# Swapping residues in an antibody Fv against a DUF1036 protein

The starting design was an antibody Fv modelled against a DUF1036 domain-containing protein from Streptosporangiales. All structures and binding outcomes here were computed, not measured.

Target: MELGPGHFTAYCVSLGWEWVEYRESPAPGAYCVKRKGDTMYLTQSRLDAGCRWRYHDPQAFHRFKGKSNYCYAYR

Starting design: VH: EVQLVQSGAEVKKPGESLKISCKGSGYTFTDYLTGWVRQMPGKGLEWMGVILPSENFIRYSPSFQGQVTISADKSISTAYLQWSSLKASDTAMYYCARGKINPGFSALGQGLGVWGKGTTVTVSS VL: QSVLTQPPSASGTPGQRVTISCSGSSSNIGLYSVYWYQQLPGTAPKLFIYRNNQRPSGVPDRFSGSKSGTSASLAISGLRSEDEADYYCAAGDSSVRAGVFGTGTKVTVL

Folding the sequences together gives this model.
């Protein structure tokens, strides 16, 4: 079941970061960012946690819908 | 169809206030970042800042921090760029543009895939 | 001051290959994806290349992008008169915590 788009800037802010951005180094992907040099890579587990946080659904997980970040749930 | 419709051209005097608009349609406006880009006459493109309307999250280029206000009204799918006191040096074309992907990762990490036609702002005495 | 440097102009005759360089640093191109925009006279910019080398739907395959280290390049093969425009590279920049555009390149078809 499609829940809707993820809100990973808000998720990063909820964890004490400032925003989310795509970077290519050190690994390609999304990062929470809060100050010069400080980053946290959003692993698949963290993307799934962001979906669970956004939709308050313990079954939520992240997948790309084309180039866009989306949240789904097992039903 | 995805499109951004910007407000009409403005002719102003120094010291006046101004708020220009960018209405998004054909997509869920609040789920995408909207960015603002300045182009002074005969000059290149300048990144001004972005907003992610679903969270009212705003990021400014240092050159524009404190110089303009970026905001949105989610109920009408509209982003705004605002000056409290215009200067002659604010004379430029102002574009709004939507990030290429949702959810809106920072504009630092994504390109601007859909553009408005621009709003010409002329500030002269 | 973070700037992506492009040549101010480039030119070719129809059918030729033209390349446009975009020089940056470890805080921008070395860290972030590169984007390219075409701006025809009197119009809004249009995204031509995203994520270094990907083309949006509707952009001819004679446009290609590449990135190596802290530099990027846009190539136009089979140059046509309608390619006469300004071209801008863009990337994020961690040192100023903002997006940055390149200085722009005017492509002329002779």
């Amino acid at each position: 079941m499609e829940l809707g788009p993820g809100h990973f800037t808000a998720y990063c802010v909820s964890l004490g970061w400032e925003w989310v951005e795509y970077r290519e180094s050190p690994a390609p992907g999304a990062y929470c960012v809060k100050r010069k040099g400080d980053t946290m890579y959003l692993t698949q587990s963290r993307l799934d946690a962001g979906c669970r946080w956004r939709y308050h659904d313990p079954q939520a997980f992240h997948r790309f819908k084309g180039k866009s970040n989306y949240c789904y749930a097992y039903r | 169809e995805v499109q951004l419709v910007q407000s009409g051209a403005e002719v102003k005097k120094p010291g006046e206030s101004l708020k220009i608009s960018c209405k998004g349609s054909g997509y869920t406006f609040t789920d995408y970042l909207t960015g603002w880009v300045r182009q002074m006459p005969g000059k290149g493109l300048e990144w001004m800042g972005v907003i992610l309307p679903s969270e009212n999250f705003i990021r400014y280029s240092p050159s524009f921090q404190g110089q303009v206000t970026i905001s949105a009204d989610k109920s009408i799918s509209t982003a705004y760029l605002q000056w409290s006191s215009l200067k002659a040096s604010d004379t430029a074309m102002y574009y709004c543009a939507r990030g290429k992907i949702n959810p809106g990762f920072s504009a630092l990490g994504q390109g601007l895939g859909v553009w408005g036609k621009g709003t010409t702002v002329t500030v002269s005495s | 001051q973070s700037v992506l440097t492009q040549p101010p102009s480039a030119s070719g005759t129809p059918g030729q290959r033209v390349t446009i360089s975009c020089s940056g640093s470890s805080s921008n191109i070395g860290l972030y994806s590169v984007y390219w925009y075409q701006q025809l006279p009197g119009t809004a910019p249009k995204l031509f290349i995203y994520r270094n080398n990907q083309r949006p739907s509707g952009v001819p395959d004679r446009f290609s992008g590449s990135k190596s280290g802290t530099s990027a390049s846009l190539a136009i093969s089979g140059l046509r008169s309608e390619d006469e425009a300004d071209y801008y590279c863009a990337a994020g920049d961690s040192s100023v915590r903002a997006g940055v555009f390149g200085t722009g390149t005017k492509v002329t078809v002779l």

Numbering is sequential along each chain. H: and L: mark the antibody's heavy and light chains, and unprefixed residues belong to the target.

The Fv sat across the target strand running from E18 to R23. CDR-H2 covered H7, T9, A10 and W19, while CDR-H3 lay along V20 and E21 and reached K67 to N69. CDR-L1 met E21 and the R23 to S25 stretch, and CDR-L3 touched W19 and R35. Each round was built on and compared with the reference, the best design so far.

## Round 1

The swaps were S to E at position H:54, F to L at H:105, Y to N at L:32 and R to K at L:97. H:S54 had hydrogen-bonded to H7, and L:Y32 to E21 and R23. H:F105 had rested against F8, A30 and N69, and L:R97 against W19 and R35.

The modelled interface deteriorated sharply. No reliable pose emerged, so the damage could not be traced to any one swap.

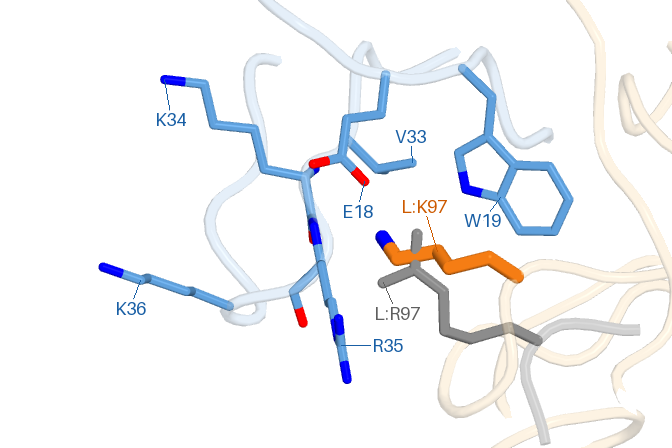
R to K at L:97 near W19 and R35, with the old side chain gray, the new one orange and target residues blue. Only one of the repeated predictions is pictured each time, with dashes for its possible hydrogen bonds; the discussion ignores those that don't recur across predictions.

## Round 2

This round combined L to V at H:52, E to L at H:55, I to T at H:101 and F to N at H:105. The old residues had, respectively, grazed T9, hydrogen-bonded to H7, leaned on K67 and touched F8, A30 and N69.

The variant underperformed in silico and its placement was uncertain. Lost hydrophobic surface may have contributed.

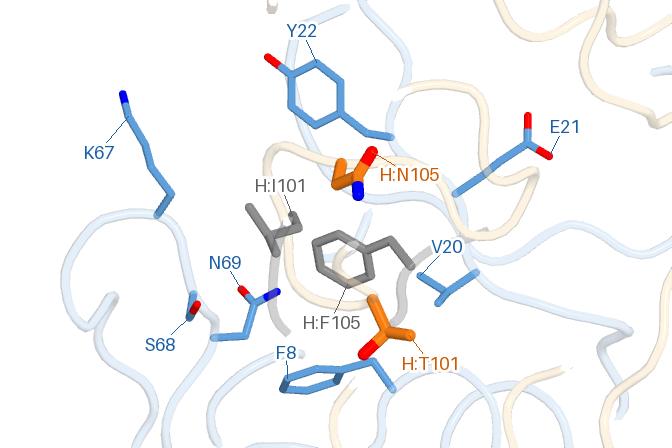
F to N at H:105 and I to T at H:101 near F8, K67 and N69, overlaid on the earlier pose.

## Round 3

E to Y at position H:55 replaced a glutamate that had hydrogen-bonded to H7 and touched A10.

This was predicted to weaken binding. Without a dependable pose, a poor fit of the bulky ring is only a guess.

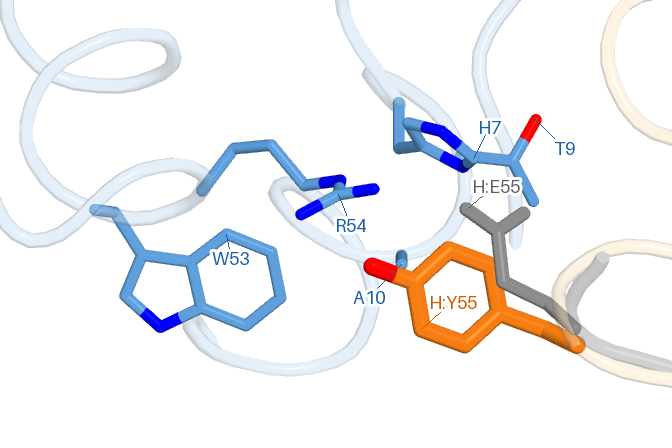
E to Y at H:55 near H7, T9 and A10, overlaid on the earlier pose.

## Round 4

S to Y at L:33 came with R to L at L:97. The serine had hydrogen-bonded to E24, and the arginine had lain against W19 and R35.

The pair underperformed in silico. The Fv could not be placed confidently, leaving the cause open.

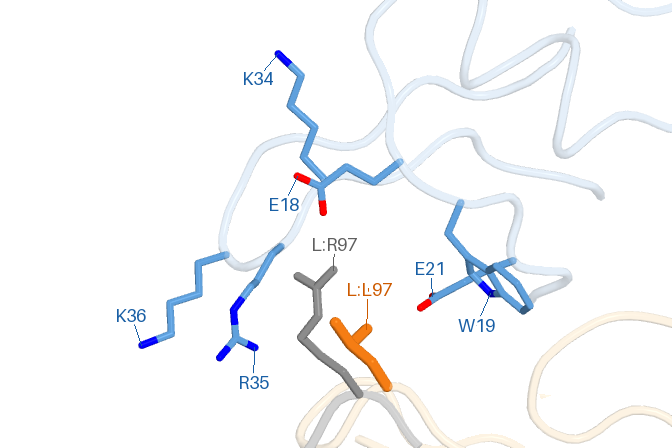
R to L at L:97 near E18, W19 and R35.

## Round 5

F to Y at position H:105 added a hydroxyl to the ring contacting F8, A30 and N69.

The modelled interface deteriorated, with no trustworthy pose. In this background, the hydroxyl may have lacked room or a polar partner.

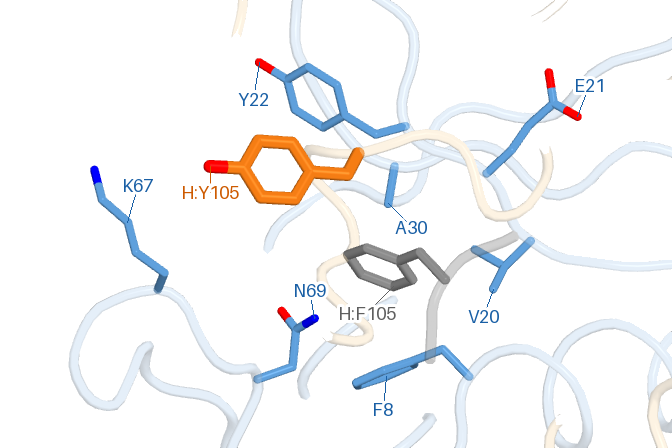
F to Y at H:105 near F8, A30 and N69, overlaid on the earlier pose.

## Round 6

G to R at H:109 accompanied Y to F at L:32. The glycine had made no consistent target contact, whereas the tyrosine had hydrogen-bonded to E21 and R23.

Together they were predicted to weaken binding, and the pose was unresolved. Phenylalanine lacks tyrosine's hydrogen-bonding hydroxyl, but the added arginine could equally have been responsible.

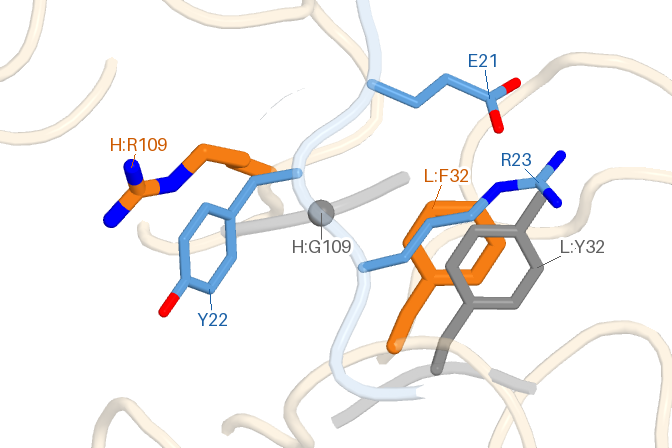
Y to F at L:32 and G to R at H:109, with E21, Y22 and R23.

## Round 7

I to E at position H:101 changed a CDR-H3 residue resting against K67.

The swap was predicted to strengthen binding and became the reference. H:E101 kept that contact and added a hydrogen bond to the K67 backbone, although H:S54 lost its bond to H7. An acid probably suited this spot because it could accept a hydrogen bond while sitting near a positive lysine.

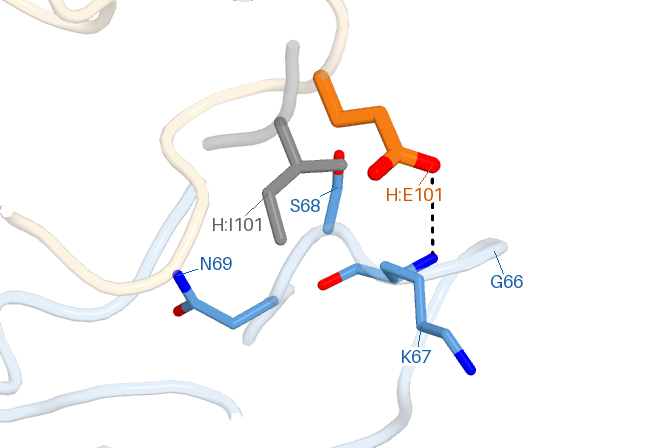
I to E at H:101 beside K67 and S68.

## Round 8

L to F at position L:31 enlarged a residue that had touched S25 and shared a backbone hydrogen bond with E24.

It underperformed in silico. The backbone bond survived, but the ring lay against R23 instead of S25, and L:Y32 lost its packing with R23. The phenylalanine may have competed with its neighbour.

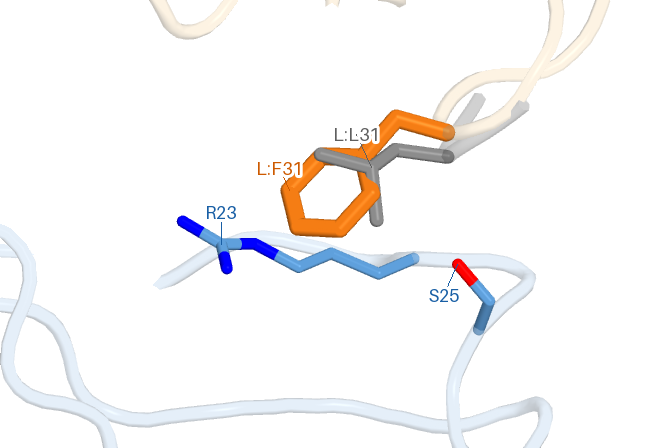
L to F at L:31 near R23 and S25.

## Round 9

The swaps were E to I at H:101, N to E at H:102, F to Y at H:105 and R to S at L:97. H:E101 had bonded to the K67 backbone, H:N102 to S68 and Y70, and L:R97 to the R35 backbone. H:F105 had nestled among residues including F8, V20, A30 and F64.

The modelled interface deteriorated. H:E102 bonded to S68, but H:I101 only grazed N69, H:Y105 only grazed Y22, and L:S97 kept just W19. CDR-H3 seemed to have lost much of its grip.

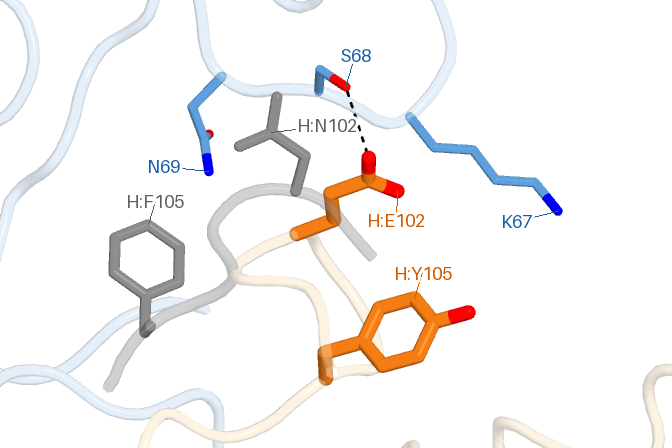
F to Y at H:105 and N to E at H:102 with K67 to N69, the old binder overlaid on the new pose.

## Round 10

Here the swaps were D to G at H:31, E to K at H:55, N to H at H:102 and Y to S at L:32. H:D31 had brushed P5. The others had hydrogen-bonded, respectively, to the T9 and A10 backbone, to S68 and Y70, and to E21 and R23.

Binding was predicted to weaken greatly, and no credible pose remained. Disturbing several polar anchors at once was a plausible cause.

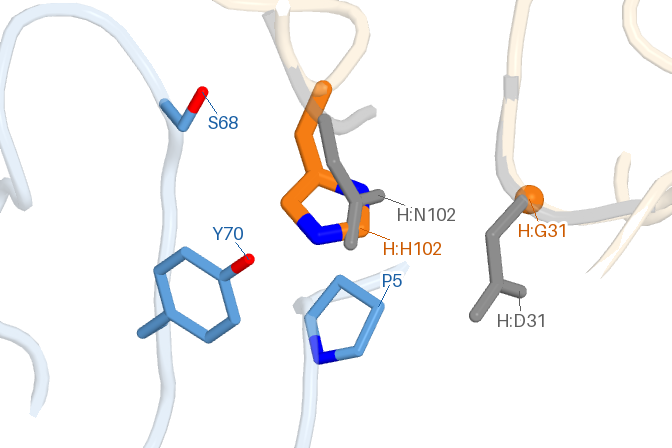
N to H at H:102 and D to G at H:31 with P5, S68 and Y70, overlaid on the earlier pose.

## Round 11

S to R at position L:94 replaced a CDR-L3 serine that had just skimmed R23.

Predicted binding was essentially unchanged, and the reference stayed. The arginine sat near the like-charged R23, apparently too peripheral to matter.

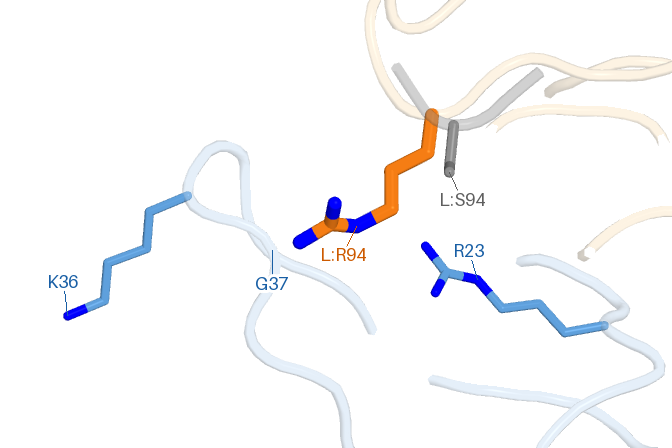
S to R at L:94 near R23 and K36.

## Round 12

E to A at H:101 was paired with L to Q at H:108. The glutamate had engaged K67, and the leucine had lain against E21.

The variant underperformed in silico by a wide margin. H:A101 made a backbone hydrogen bond to S68, and H:Q108 bonded to E21. These evidently did not replace the lost K67 contact and leucine packing, though the two effects were not separated.

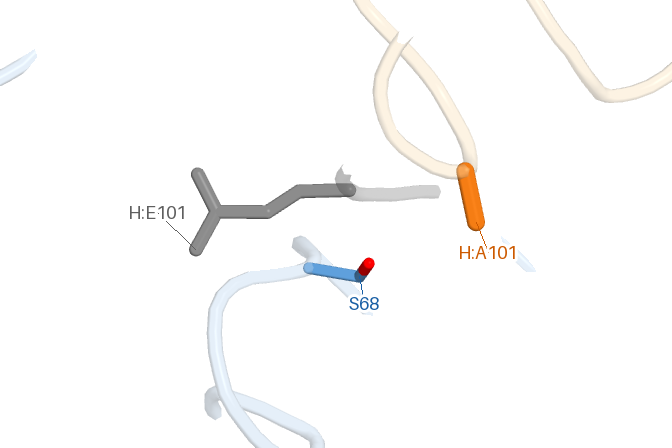
E to A at H:101 beside S68, the old binder overlaid on the new pose.

## Round 13

S to P at L:33 came with Y to D at framework position L:50. The serine had hydrogen-bonded to E24, while the tyrosine no longer had a stable target contact.

The modelled interface improved, and both swaps entered the reference. L:P33 fitted against Y22 and E24, and L:D50 formed a salt bridge with K67. Nearby, L:Q54 gained a hydrogen bond to K67 and L:R51 reached Y22. Either charge pairing or proline packing could have driven the gain.

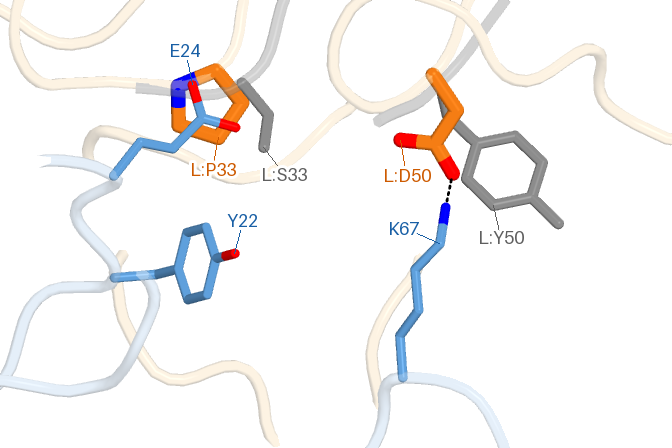
S to P at L:33 and Y to D at L:50, with Y22, E24 and K67.

## Round 14

The swaps were S to R at H:106, which had touched Y22, and L to Y at H:108, which had brushed W19 and E21.

They were predicted to weaken binding. H:R106 still touched Y22, and H:Y108 lay against E21 and hydrogen-bonded to it, so the contacts did not explain the decline.

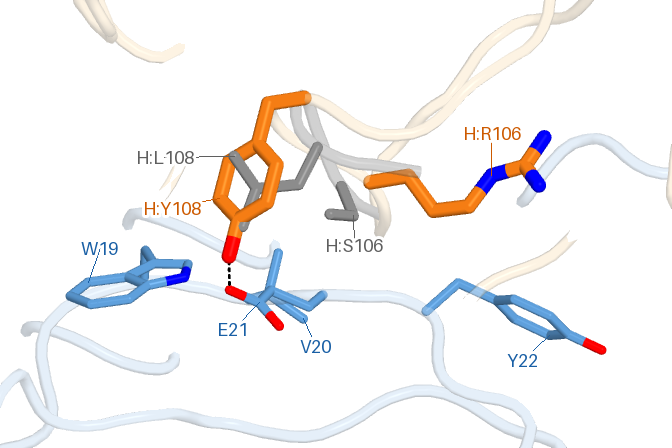
S to R at H:106 and L to Y at H:108 along W19 to Y22.

## Round 15

This round combined E to L at H:55, F to N at H:57, K to H at H:100 and F to Y at H:105. H:E55 had bonded to the backbone from F8 to A10, and H:F57 had touched T9 and W19. H:K100 had sat near the like-charged K67, and H:F105 among F8, V20, A30, L47, F64 and N69.

The set outperformed the reference in silico and replaced it. H:L55 covered H7, T9 and A10, while H:N57 bonded to the E18 backbone and kept W19, which H:L33 and H:L52 now also touched. H:Y105 met V20 and hydrogen-bonded to N69. H:H100 made no lasting contact but may have relieved repulsion with K67.

No single swap could be credited. H:L55 and H:Y105 had both appeared in losing variants, so their value probably depended on their surroundings.

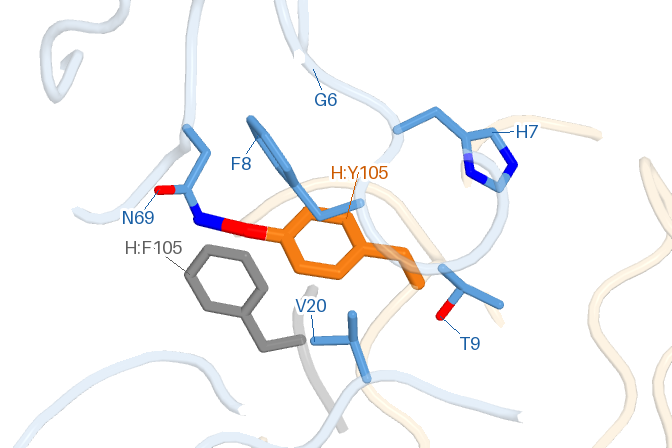
F to Y at H:105 near F8, V20 and N69, the old binder overlaid on the new pose.

## Round 16

D to N at position H:31 removed the charge from a CDR-H1 residue that had lightly touched P5.

The modelled interface scarcely changed in quality, and the swap was not kept. H:N31 had no regular target contact, suggesting this position contributed little.

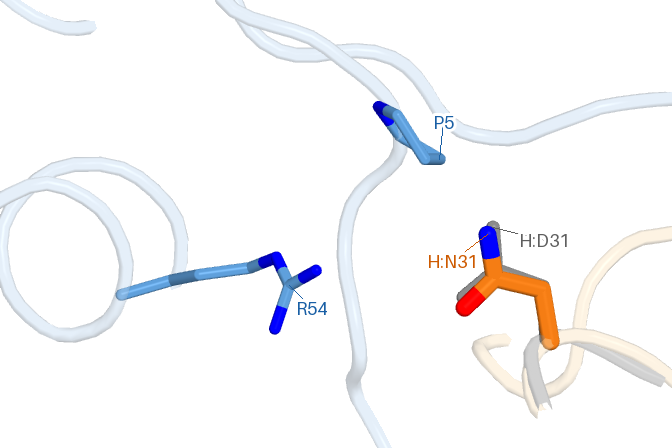
D to N at H:31 near P5 and R54.

## Round 17

The swaps were L to P at H:52, N to Y at H:102, P to T at L:33 and N to D at L:52. H:L52 had touched H7, T9 and W19, and H:N102 had bonded to the N69 backbone. L:P33 had rested on Y22 and E24, and L:N52 had bonded to E24.

The modelled interface deteriorated severely and the pose shifted. H:P52 lost H7, H:Y102 lay against L47, H62, F64 and N69 without the hydrogen bond, and L:T33 kept its predecessor's contacts. L:D52 put a negative charge beside E24, a likely but unisolated liability.

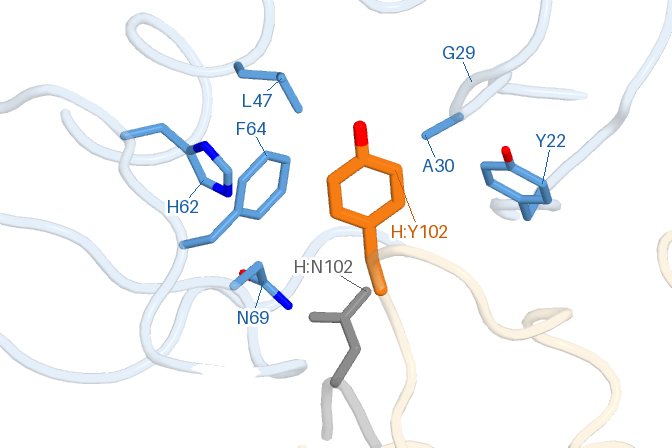
N to Y at H:102 among L47, H62, F64 and N69.

## The best design and what the target wants

The round 15 design was best overall, with a confidently modelled interface and predicted binding far stronger than at the start. It carried H:L55, H:N57, H:H100, H:E101, H:Y105, L:P33 and L:D50.

Final design: VH: EVQLVQSGAEVKKPGESLKISCKGSGYTFTDYLTGWVRQMPGKGLEWMGVILPSLNNIRYSPSFQGQVTISADKSISTAYLQWSSLKASDTAMYYCARGHENPGYSALGQGLGVWGKGTTVTVSS VL: QSVLTQPPSASGTPGQRVTISCSGSSSNIGLYPVYWYQQLPGTAPKLFIDRNNQRPSGVPDRFSGSKSGTSASLAISGLRSEDEADYYCAAGDSSVRAGVFGTGTKVTVL

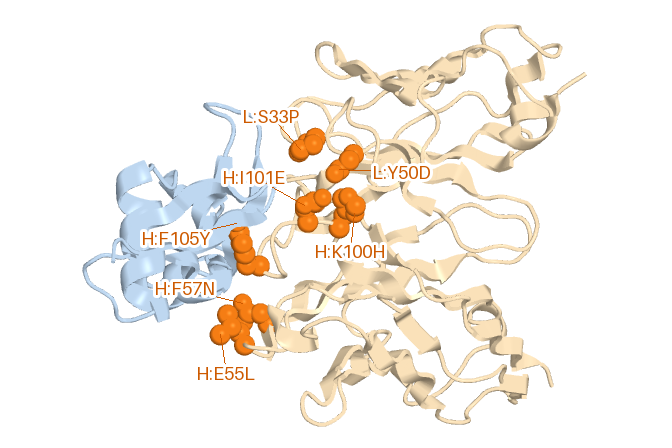
The final complex, with the target pale blue, the binder pale orange and side chains that differ from the start as orange spheres.

The predictions favored acidic residues around K67. Glutamate at H:101 was the only gain isolated to one swap, and the best design also placed aspartate at L:50 and dropped the lysine at H:100. E24 was instead served by polar or positive partners, L:N52 and the antibody's own L:K67.

Around H7, T9 and W19, the favored arrangement was leucines at H:33, H:52 and H:55, with asparagine at H:57 reaching the E18 backbone. Along V20 to S25, it was backbone hydrogen bonds from H:A107, H:L108 and L:L31, proline packing at L:33, and a tyrosine at L:32 bonding to E21 and R23. Near N69, it was asparagine at H:102 and an aromatic ring at H:105, where tyrosine succeeded only alongside the other round 15 swaps.

The predictions argued against bulky rings at H:55 and L:31. More tentatively, since these swaps came in groups, they disfavored an acid facing E24 and replacing L:Y32, L:R97, H:N102 or H:L108.